# Antibody recognition of an FAD-binding domain-containing protein

The target is an FAD-binding domain-containing protein from Microvirga ossetica.

Target sequence: MSSHSRSNAAHDSLQLLCESTITQIGVNYRGSRLSDGSAGSVRGGDRLPWVTTASSAGEEDDNFAPLRTLKWQVHVYGECGAGIAEACARRGLALHVFPWQAMTARAGLKQGAVYLVRPDGHIGLADPDASPARLEQYLDTRGVQP

Starting antibody Fv, numbered sequentially along each chain: VH: QVQLTESGPGLVAPSQSLSITCTVSGFSLTSYFIHWVRQPPGKGLEWLVVIWPDGDKYYNSALKSRLSISKDNSKSQVFLKMNSLQTDDTAMYYCAREDDYNYWGQGTTLTVSS VL: DIELTQSPATLSVTPGDSVSLSCRASQSISKYLHWYQQKSHESPRLLIKYAKESLSGIPSRFSGSGSGTDFTLSINSVETEDFGMYFCQQVLLFPLTFGGGTKLEIK

Computed backbone of the complex, before any changes:
Amino acid sequence: MSSHSRSNAAHDSLQLLCESTITQIGVNYRGSRLSDGSAGSVRGGDRLPWVTTASSAGEEDDNFAPLRTLKWQVHVYGECGAGIAEACARRGLALHVFPWQAMTARAGLKQGAVYLVRPDGHIGLADPDASPARLEQYLDTRGVQP
Amino acid sequence: QVQLTESGPGLVAPSQSLSITCTVSGFSLTSYFIHWVRQPPGKGLEWLVVIWPDGDKYYNSALKSRLSISKDNSKSQVFLKMNSLQTDDTAMYYCAREDDYNYWGQGTTLTVSS
Amino acid sequence: DIELTQSPATLSVTPGDSVSLSCRASQSISKYLHWYQQKSHESPRLLIKYAKESLSGIPSRFSGSGSGTDFTLSINSVETEDFGMYFCQQVLLFPLTFGGGTKLEIK
């Protein structure tokens, strides 16, 4: 497998499934109001970059796997603070923590940042400071129901 | 067509500072990671630092207190600085672009000697 | 930091021999290992990426195997231009450490 720009047939199929779920002009209208912040090279409104990671046991994981739920979810790449975990629990948001590795850095993802991922696989909030208050304010001001 | 060329002072006295420049052509520094690696004479390779397209950085922790990296995207140049040089900093210094083929410069020799 | 241990330190062979070079990681790095060749007075050249992936322009006699902690670079029927140093590098976690190298020399 080449760098972050290459995927195999299984990953291509998952990516295509996520992309085919939502492709509306109306999403862009609401997406502008739903797009907030940037962390690393990833901005609110961008599609979540696809990345593979290796577990401590050496197994490969894939950050698109949780997107199958088609629900709002939070991703953190690296260490996740207790405040974010608590905020996600209070709001019924799934929290997915992936290891920080060279491959995640290549994908443009910031270590420890909060990425609130929309059901369509686009970023709603990208916050390099991983602020629980900012996450909850985003949800409240935009009426997001996880 | 992708080229990286290192240039530096060659000979530096102990306790002084090193400044080495990597000049690139055939690609944009806003699109690729640049790494610095050194190799003491007759020895192996030591990874030093990487700089992201967006300017973020990660230093080898053993050298972090003495290293800094920066770049000028418009001049296609990456700058490596190292303070408090000692004789065991004598090495060939390489810059490299990270991708499928990992392009390397030819290297520039630094000798730290009184 | 992840340590990489290469063995043997030196391998003396006759052209035409087939050889294997070992790289062992101090913890699992999955497939995230690169192999480099460095001839005298030259910059390193990438031979194999991600443990097993070949590259355009690299002779097919070079191949990689392994995952986790134990990796092997194989050279089938060594040619005279293959003599030099070989390094492994882990590319999973910063700092992206190198092994100490294996010198392939003519017997």
């Amino acid at each position: 497998m080449s760098s972050h720009s290459r995927s195999n047939a299984a990953h291509d199929s998952l990516q295509l499934l996520c992309e085919s779920t939502i492709t509306q002009i109306g999403v862009n209208y609401r997406g502008s109001r739903l797009s907030d912040g940037s962390a690393g090279s990833v901005r609110g409104g961008d599609r979540l970059p696809w990345v593979t990671t290796a577990s401590s046991a050496g197994e490969e994981d894939d950050n698109f796997a949780p997107l199958r739920t088609l629900k709002w979810q939070v991703h953190v790449y690296g260490e996740c603070g207790a405040g974010i975990a608590e905020a996600c629990a209070r709001r019924g948001l799934a929290l997915h923590v992936f290891p920080w590795q060279a491959m995640t850095a290549r994908a443009g993802l910031k270590q420890g940042a909060v990425y609130l991922v929309r059901p369509d696989g686009h970023i709603g909030l990208a916050d390099p400071d991983a602020s629980p208050a900012r996450l909850e304010q985003y949800l409240d001001t935009r009426g997001v129901q996880p | 067509q992708v080229q990286l060329t290192e240039s530096g002072p060659g000979l530096v006295a102990p306790s002084q500072s090193l400044s080495i420049t990597c000049t690139v052509s055939g690609f944009s520094l806003t699109s690729y990671f640049i790494h610095w690696v050194r190799q003491p004479p007759g020895k192996g390779l030591e990874w030093l630092v990487v700089i992201w397209p967006d300017g973020d950085k990660y230093y080898n922790s053993a050298l972090k207190s003495r290293l800094s990296i920066s770049k000028d995207n418009s001049k296609s140049q990456v700058f490596l600085k190292m303070n408090s040089l000692q004789t065991d900093d004598t090495a060939m210094y390489y810059c490299a672009r990270e991708d499928d083929y990992n392009y390397w410069g030819q290297g520039t020799t630094l000798t730290v000697s009184s | 930091d992840i340590e990489l241990t290469q063995s043997p330190a030196t391998l003396s062979v006759t052209p035409g021999d087939s050889v294997s070079l070992s790289c062992r990681a101090s913890q699992s790095i999955s497939k995230y290992l690169h192999w480099y060749q460095q001839k005298s007075h030259e910059s390193p050249r990438l031979l194999i990426k991600y443990a097993k992936e070949s590259l355009s322009g690299i002779p097919s006699r070079f191949s990689g195997s392994g995952s986790g902690t134990d990796f092997t670079l194989s050279i089938n029927s060594v040619e005279t231009e293959d003599f030099g140093m070989y390094f492994c590098q882990q590319v999973l976690l910063f700092p992206l450490t190198f092994g100490g190298g294996t010198k392939l020399e003519i017997k």

All structures and binding effects described here come from computation rather than experiment.

## 1. Heavy-chain E98D and light-chain Y32F

The candidate combining heavy-chain E98D, in CDR-H3, with light-chain Y32F, in CDR-L1, ranks higher than the starting design and becomes the incumbent. The shorter Asp98 keeps the salt bridge to target Arg106, although it no longer lies against that side chain.

Removing the Tyr32 hydroxyl ends its hydrogen bonds to target Thr52 and Glu60, and Phe32 rests on target Thr52, Ala54 and Met103. Glu60 also exchanges a hydrogen bond from light-chain Ser30 for a salt bridge with light-chain Lys31. A nonpolar ring may suit this patch, but either mutation could account for the gain.

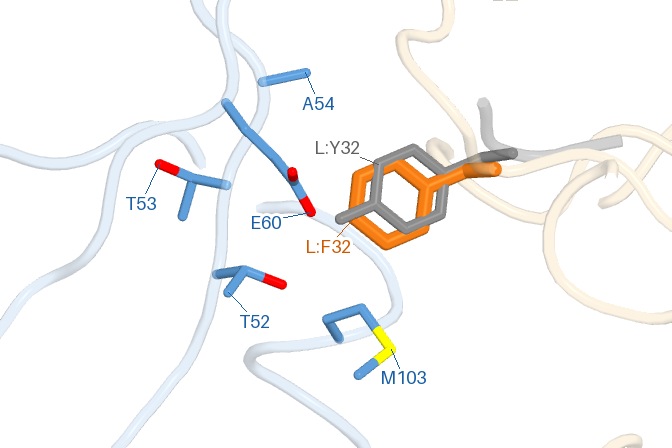
Light-chain Y32F beside target Thr52, Ala54, Glu60 and Met103, with the old side chain gray, the new one orange and target residues blue. Throughout, dashed lines are the polar contacts of just the one model drawn; the description keeps to bonds found in a majority of the models.

## 2. Heavy-chain D100E

With heavy-chain D100E, in CDR-H3, the candidate ranks about level with the incumbent, which stays. Asp100 forms a salt bridge with target Arg106, whereas the longer Glu100 only grazes it. That bridge appears dispensable here, perhaps because heavy-chain Asp98 already pairs with the arginine.

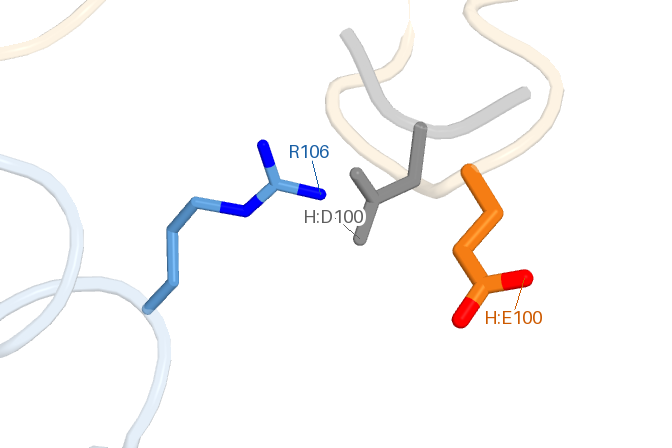
Heavy-chain D100E with target Arg106.

## 3. Light-chain S30I and F32V

Light-chain S30I and F32V, both in CDR-L1, rank far lower, and neither is kept. In the incumbent, Ser30 brushes target Ala54, Gly58 and Glu60, while Phe32 covers target Thr52, Ala54 and Met103. The candidate cannot be placed reliably on the target, so its contacts are unknown. Valine may be too small to replace the ring, though the bulkier Ile30 could also be responsible.

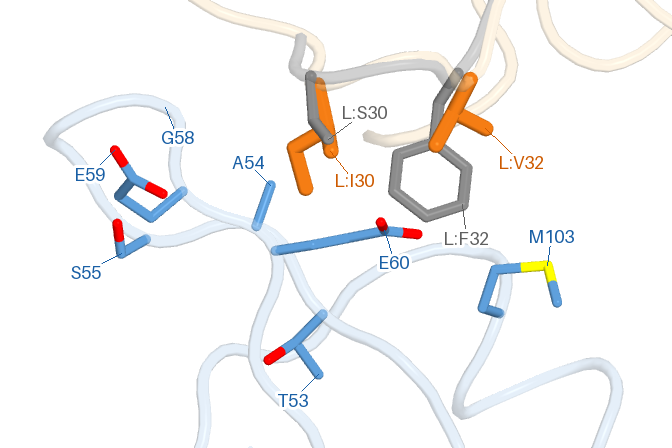
Light-chain S30I and F32V, laid onto the earlier design's pose, near target Ala54, Gly58, Glu60 and Met103.

## 4. Heavy-chain P53T

A new incumbent comes from heavy-chain P53T, in CDR-H2, which ranks higher. Neither proline nor threonine makes lasting contact with the target, so the contacts do not explain the gain. Replacing proline frees the backbone and might let the loop settle differently.

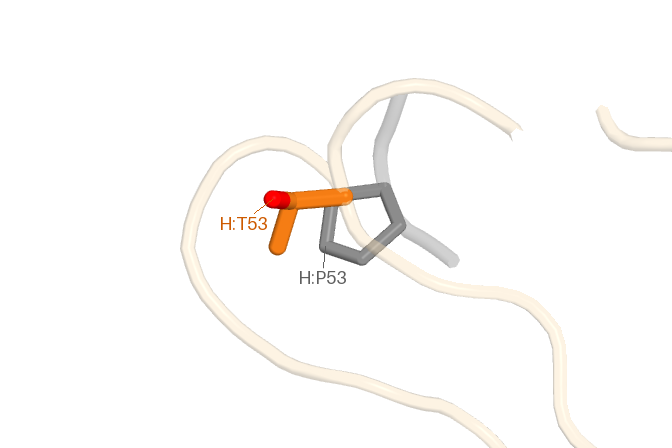
Heavy-chain P53T, with no target residue close enough to be drawn.

## 5. Light-chain S30H and L93Y

Pairing light-chain S30H with light-chain L93Y, in CDR-L3, gives a candidate that ranks far lower and is set aside. Where Ser30 only skims the target, His30 presses against target Ala54 and Gly58 and hydrogen-bonds to the backbone of target Ser55 and Gly58. Tyr93 lies against target Gln101, as leucine does.

However, light-chain Phe32 loses target Thr52 and Ala54, and light-chain Tyr50 loses target Met103. The added bulk at one or both positions may displace packing worth more than the new bonds.

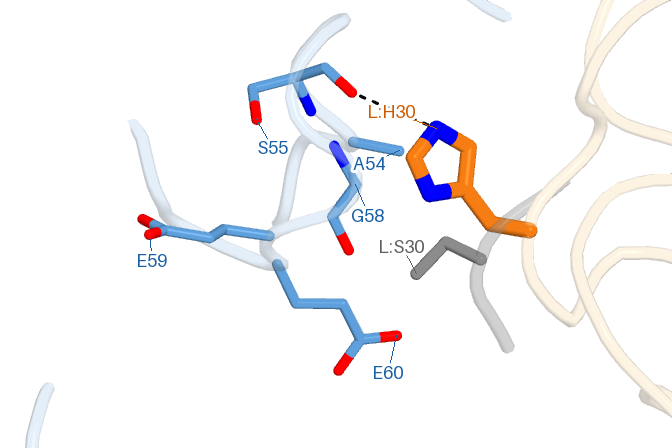
Light-chain S30H among target Ala54, Ser55, Gly58, Glu59 and Glu60.

## 6. Light-chain S30F and L92Q

The incumbent also survives light-chain S30F with L92Q, a pair that ranks lower. Phe30 spreads over target Ala54, Gly58, Glu59 and Glu60, which serine hardly reaches. In CDR-L3, Gln92 trades leucine's packing against target Ala54 and Gln101 for a hydrogen bond to Gln101, while keeping the backbone hydrogen bond to target Ala102.

Light-chain Phe32 again loses target Thr52 and Ala54, and light-chain Lys31 stops resting against target Glu60. The recurrence suggests that a large residue 30 competes with its neighbors, although Gln92 may share the blame.

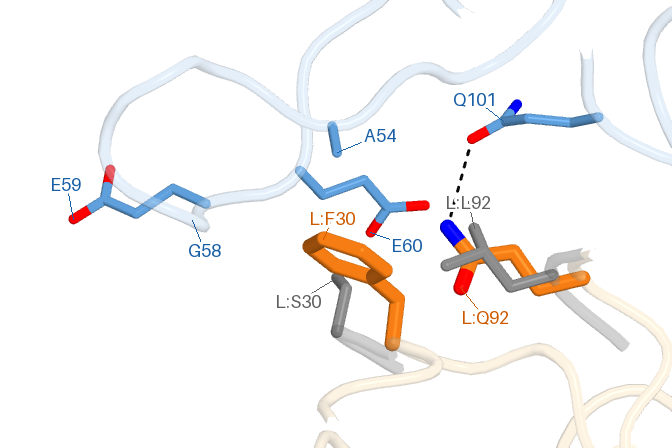
Light-chain S30F and L92Q with target Ala54, Gly58, Glu59, Glu60 and Gln101.

## 7. Heavy-chain D99L

Heavy-chain D99L, in CDR-H3, leaves the ranking essentially unchanged and is not adopted. Asp99 has no consistent target partner, while Leu99 lies along the target helix at Ala102, Met103 and Arg106. Leucine is a natural match for these side chains, including the hydrocarbon stem of arginine. Yet light-chain Tyr50 loses its contact with Met103, which may offset the benefit.

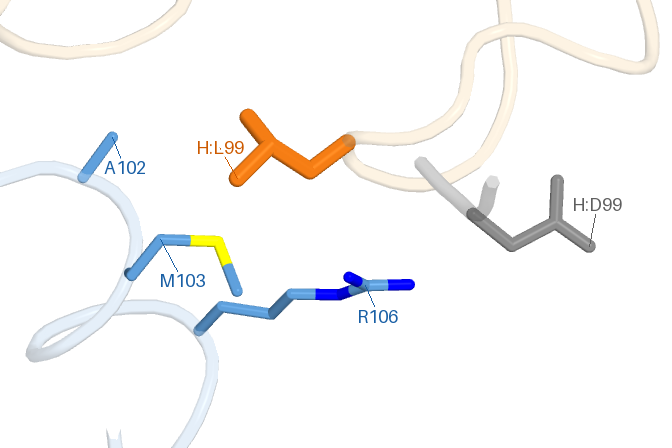
Heavy-chain D99L beside target Ala102, Met103 and Arg106, with the old binder laid onto the new pose.

## 8. Heavy-chain D98E and light-chain F94H

Restoring glutamate through heavy-chain D98E, together with light-chain F94H in CDR-L3, ranks far lower, so the incumbent holds. The antibody adopts a different pose. The Asp98 salt bridge to target Arg106 is gone, and Glu98 merely brushes target Gln101 and Ala102. Phe94 sits against target Ala102 and Ala105, but His94 only skims target Trp100.

Glu98 does pair with Arg106 in the starting design, so suspicion falls on placing polar histidine against the alanines. The pair does not isolate that effect.

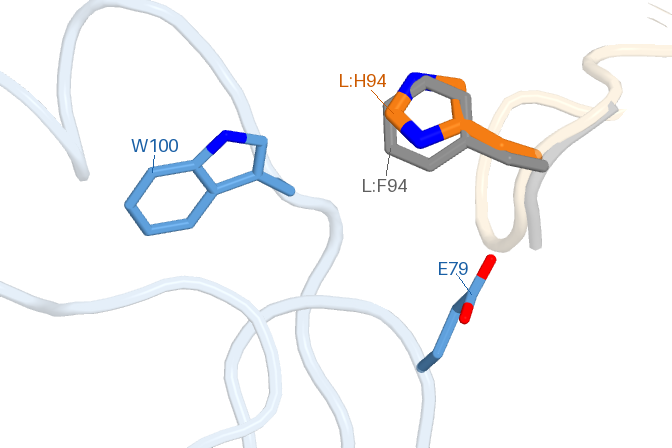
Light-chain F94H near target Glu79 and Trp100, with the old binder laid onto the new pose.

## 9. Heavy-chain W52L

The candidate carrying heavy-chain W52L, in CDR-H2, ranks higher and takes over as the incumbent. Trp52 hydrogen-bonds to the backbone of target Ala105, a residue that Leu52 touches only lightly. Elsewhere, heavy-chain Tyr58 gains a hydrogen bond to target Trp100, and light-chain Phe32 loses contact with target Thr52. Removing the large indole may let this loop approach the target in a way that favors Tyr58.

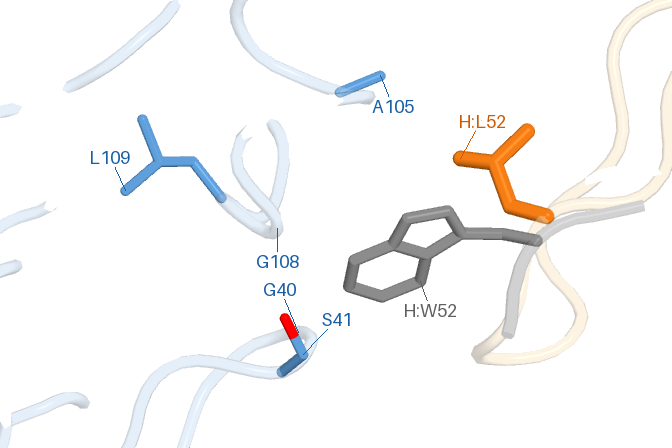
Heavy-chain W52L near target Gly40, Ser41, Ala105, Gly108 and Leu109.

## 10. Light-chain L93N

Light-chain L93N ranks roughly even with the incumbent and is not carried forward. Leucine's packing against target Gln101 gives way to a hydrogen bond from asparagine. Heavy-chain Tyr58 comes to rest against target Trp100, while light-chain Tyr50 leaves target Met103. Glutamine offers both a hydrocarbon stem and an amide, which may explain why either compact partner serves.

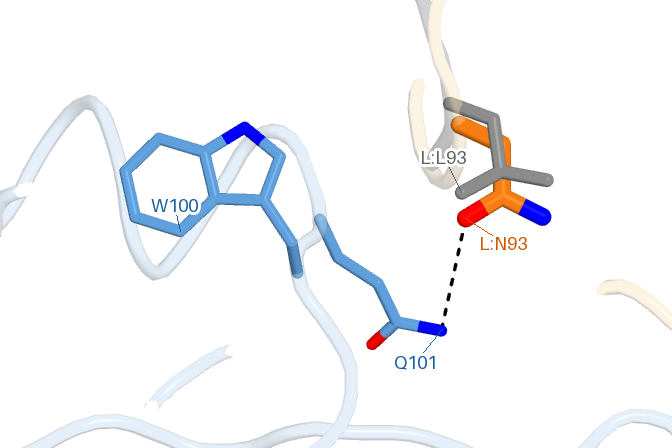
Light-chain L93N with target Trp100 and Gln101.

## 11. Light-chain K31P

Introducing light-chain K31P, in CDR-L1, makes the candidate rank lower, and lysine stays. Lys31 lies against target Glu60, whereas Pro31 has no regular target contact. New packing between heavy-chain Tyr58 and target Trp100 evidently does not compensate. The likely cost is the loss of a long, positive side chain beside the glutamate, though proline may also constrain the loop.

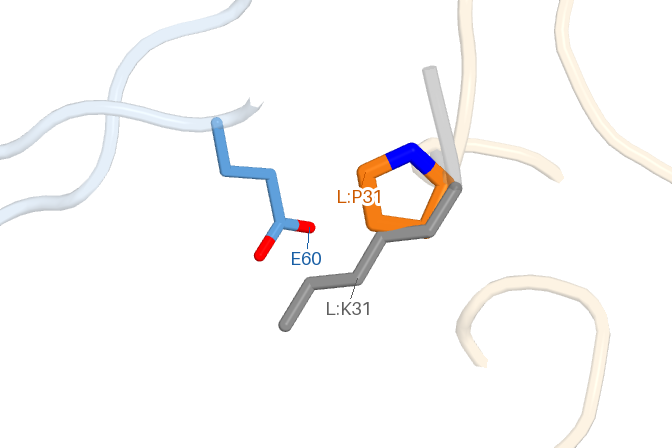
Light-chain K31P with target Glu60.

## 12. Light-chain L93F

With light-chain L93F, the candidate ranks lower and the incumbent is retained. Phe93 meets target Gln101 just as leucine does, but the antibody shifts on the target. Taken with the tolerated asparagine and the tyrosine in candidate 5, this suggests that an aromatic ring is too bulky here.

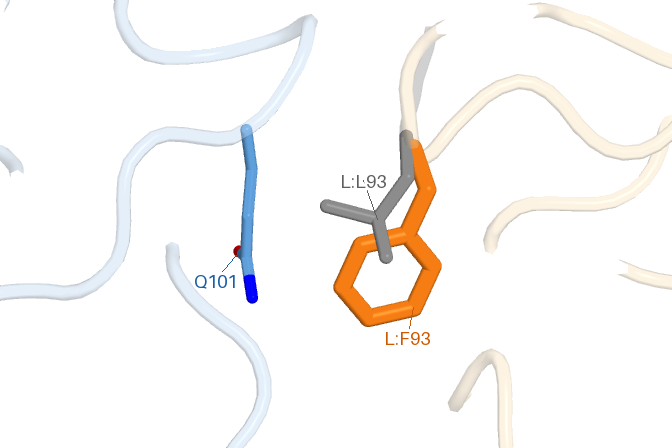
Light-chain L93F beside target Gln101, with the old binder laid onto the new pose.

## 13. Heavy-chain D99L and D100E

Together, heavy-chain D99L and D100E rank higher, and both enter the incumbent. By this stage neither aspartate holds a persistent target contact. Leu99 covers target Ala102, Met103 and Arg106, Glu100 forms a salt bridge with Arg106, and light-chain Phe32 regains target Thr52.

Each mutation alone makes little difference in candidates 2 and 7, so leucine may help position the arginine for glutamate. Those candidates have earlier CDR-H2 sequences, however, and the changed background could also matter.

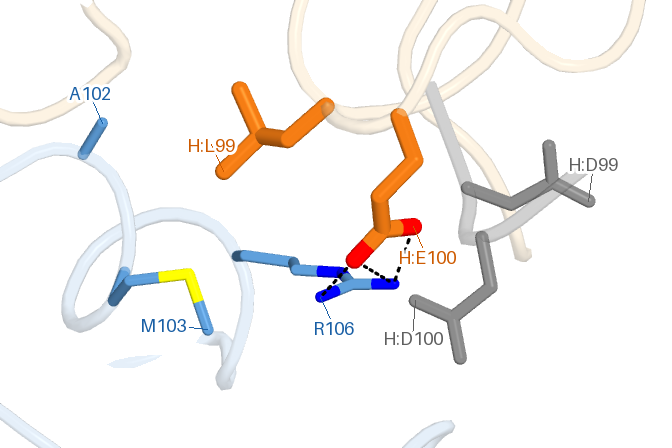
Heavy-chain D99L and D100E with target Ala102, Met103 and Arg106, with the old binder laid onto the new pose.

## 14. Heavy-chain F33Q and Y58E

Heavy-chain F33Q, in CDR-H1, and Y58E, in CDR-H2, rank about the same as the incumbent, which remains in place. Phe33 rests on target Ala105 and Arg106, while Gln33 just reaches Arg106. Glu58 preserves tyrosine's hydrogen bond to target Trp100.

Heavy-chain Leu52 now settles against target Ala105 and heavy-chain Asp54 against target Gly40, but light-chain Tyr50 loses a hydrogen bond to Arg106. These gains and losses may roughly cancel.

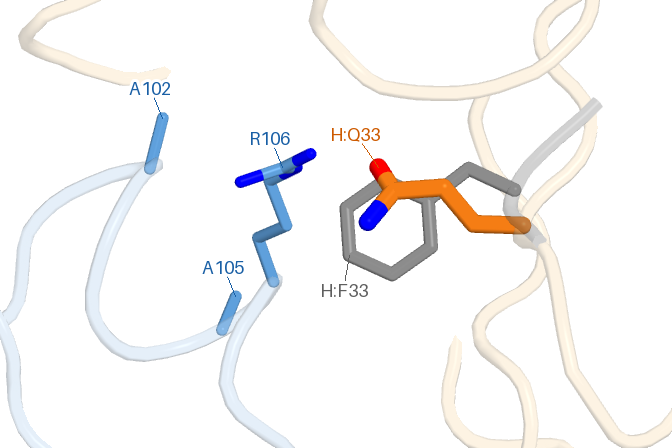
Heavy-chain F33Q near target Ala102, Ala105 and Arg106.

## The resulting design and the target's preferences

The best design is candidate 13, which ranks far higher than the start and has a confidently predicted interface. It carries heavy-chain W52L, P53T, E98D, D99L and D100E, and light-chain Y32F.

Final sequence: VH: QVQLTESGPGLVAPSQSLSITCTVSGFSLTSYFIHWVRQPPGKGLEWLVVILTDGDKYYNSALKSRLSISKDNSKSQVFLKMNSLQTDDTAMYYCARDLEYNYWGQGTTLTVSS VL: DIELTQSPATLSVTPGDSVSLSCRASQSISKFLHWYQQKSHESPRLLIKYAKESLSGIPSRFSGSGSGTDFTLSINSVETEDFGMYFCQQVLLFPLTFGGGTKLEIK

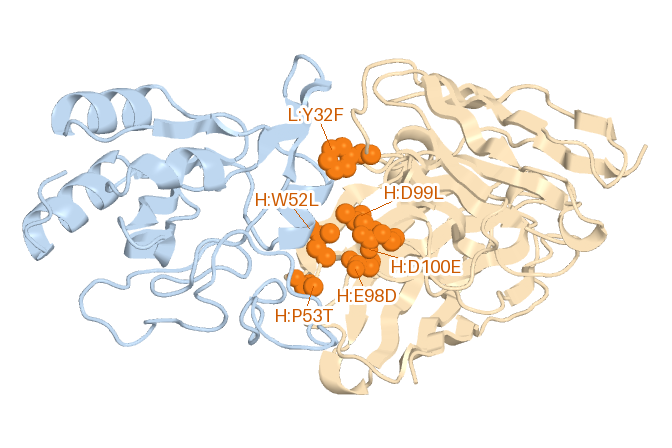
The whole final complex, with the target pale blue, the binder pale orange and side chains that differ from the start as orange spheres.

The predictions favor an interface centered on the target helix from Ala102 to Arg106. Arg106 takes acidic partners at heavy-chain Asp98 and Glu100 and a hydrogen bond from light-chain Tyr50. The helix's nonpolar surface suits heavy-chain Leu99 and light-chain Phe94, while light-chain Phe32 links Met103 to the target strand at Thr52 to Ala54. Heavy-chain Phe33 also covers the helix but appears replaceable.

Around this center, the modelled complex pairs light-chain Lys31 with target Glu60 and heavy-chain Asp56 with target Lys110, although Asp56 is never varied. Light-chain Leu92 lies against target Gln101 and bonds to target Ala102 through its backbone. Light-chain position 93 accepts leucine or asparagine, and heavy-chain position 58 can supply a hydrogen bond to target Trp100 from tyrosine or glutamate. Leucine is preferred to tryptophan at heavy-chain position 52, and threonine to proline at 53.

The predictions disfavor an aromatic ring at light-chain position 93 and proline at 31. More tentatively, since these changes come only in pairs, they argue against enlarging light-chain Ser30, shrinking light-chain Phe32, or making light-chain Leu92 or Phe94 polar.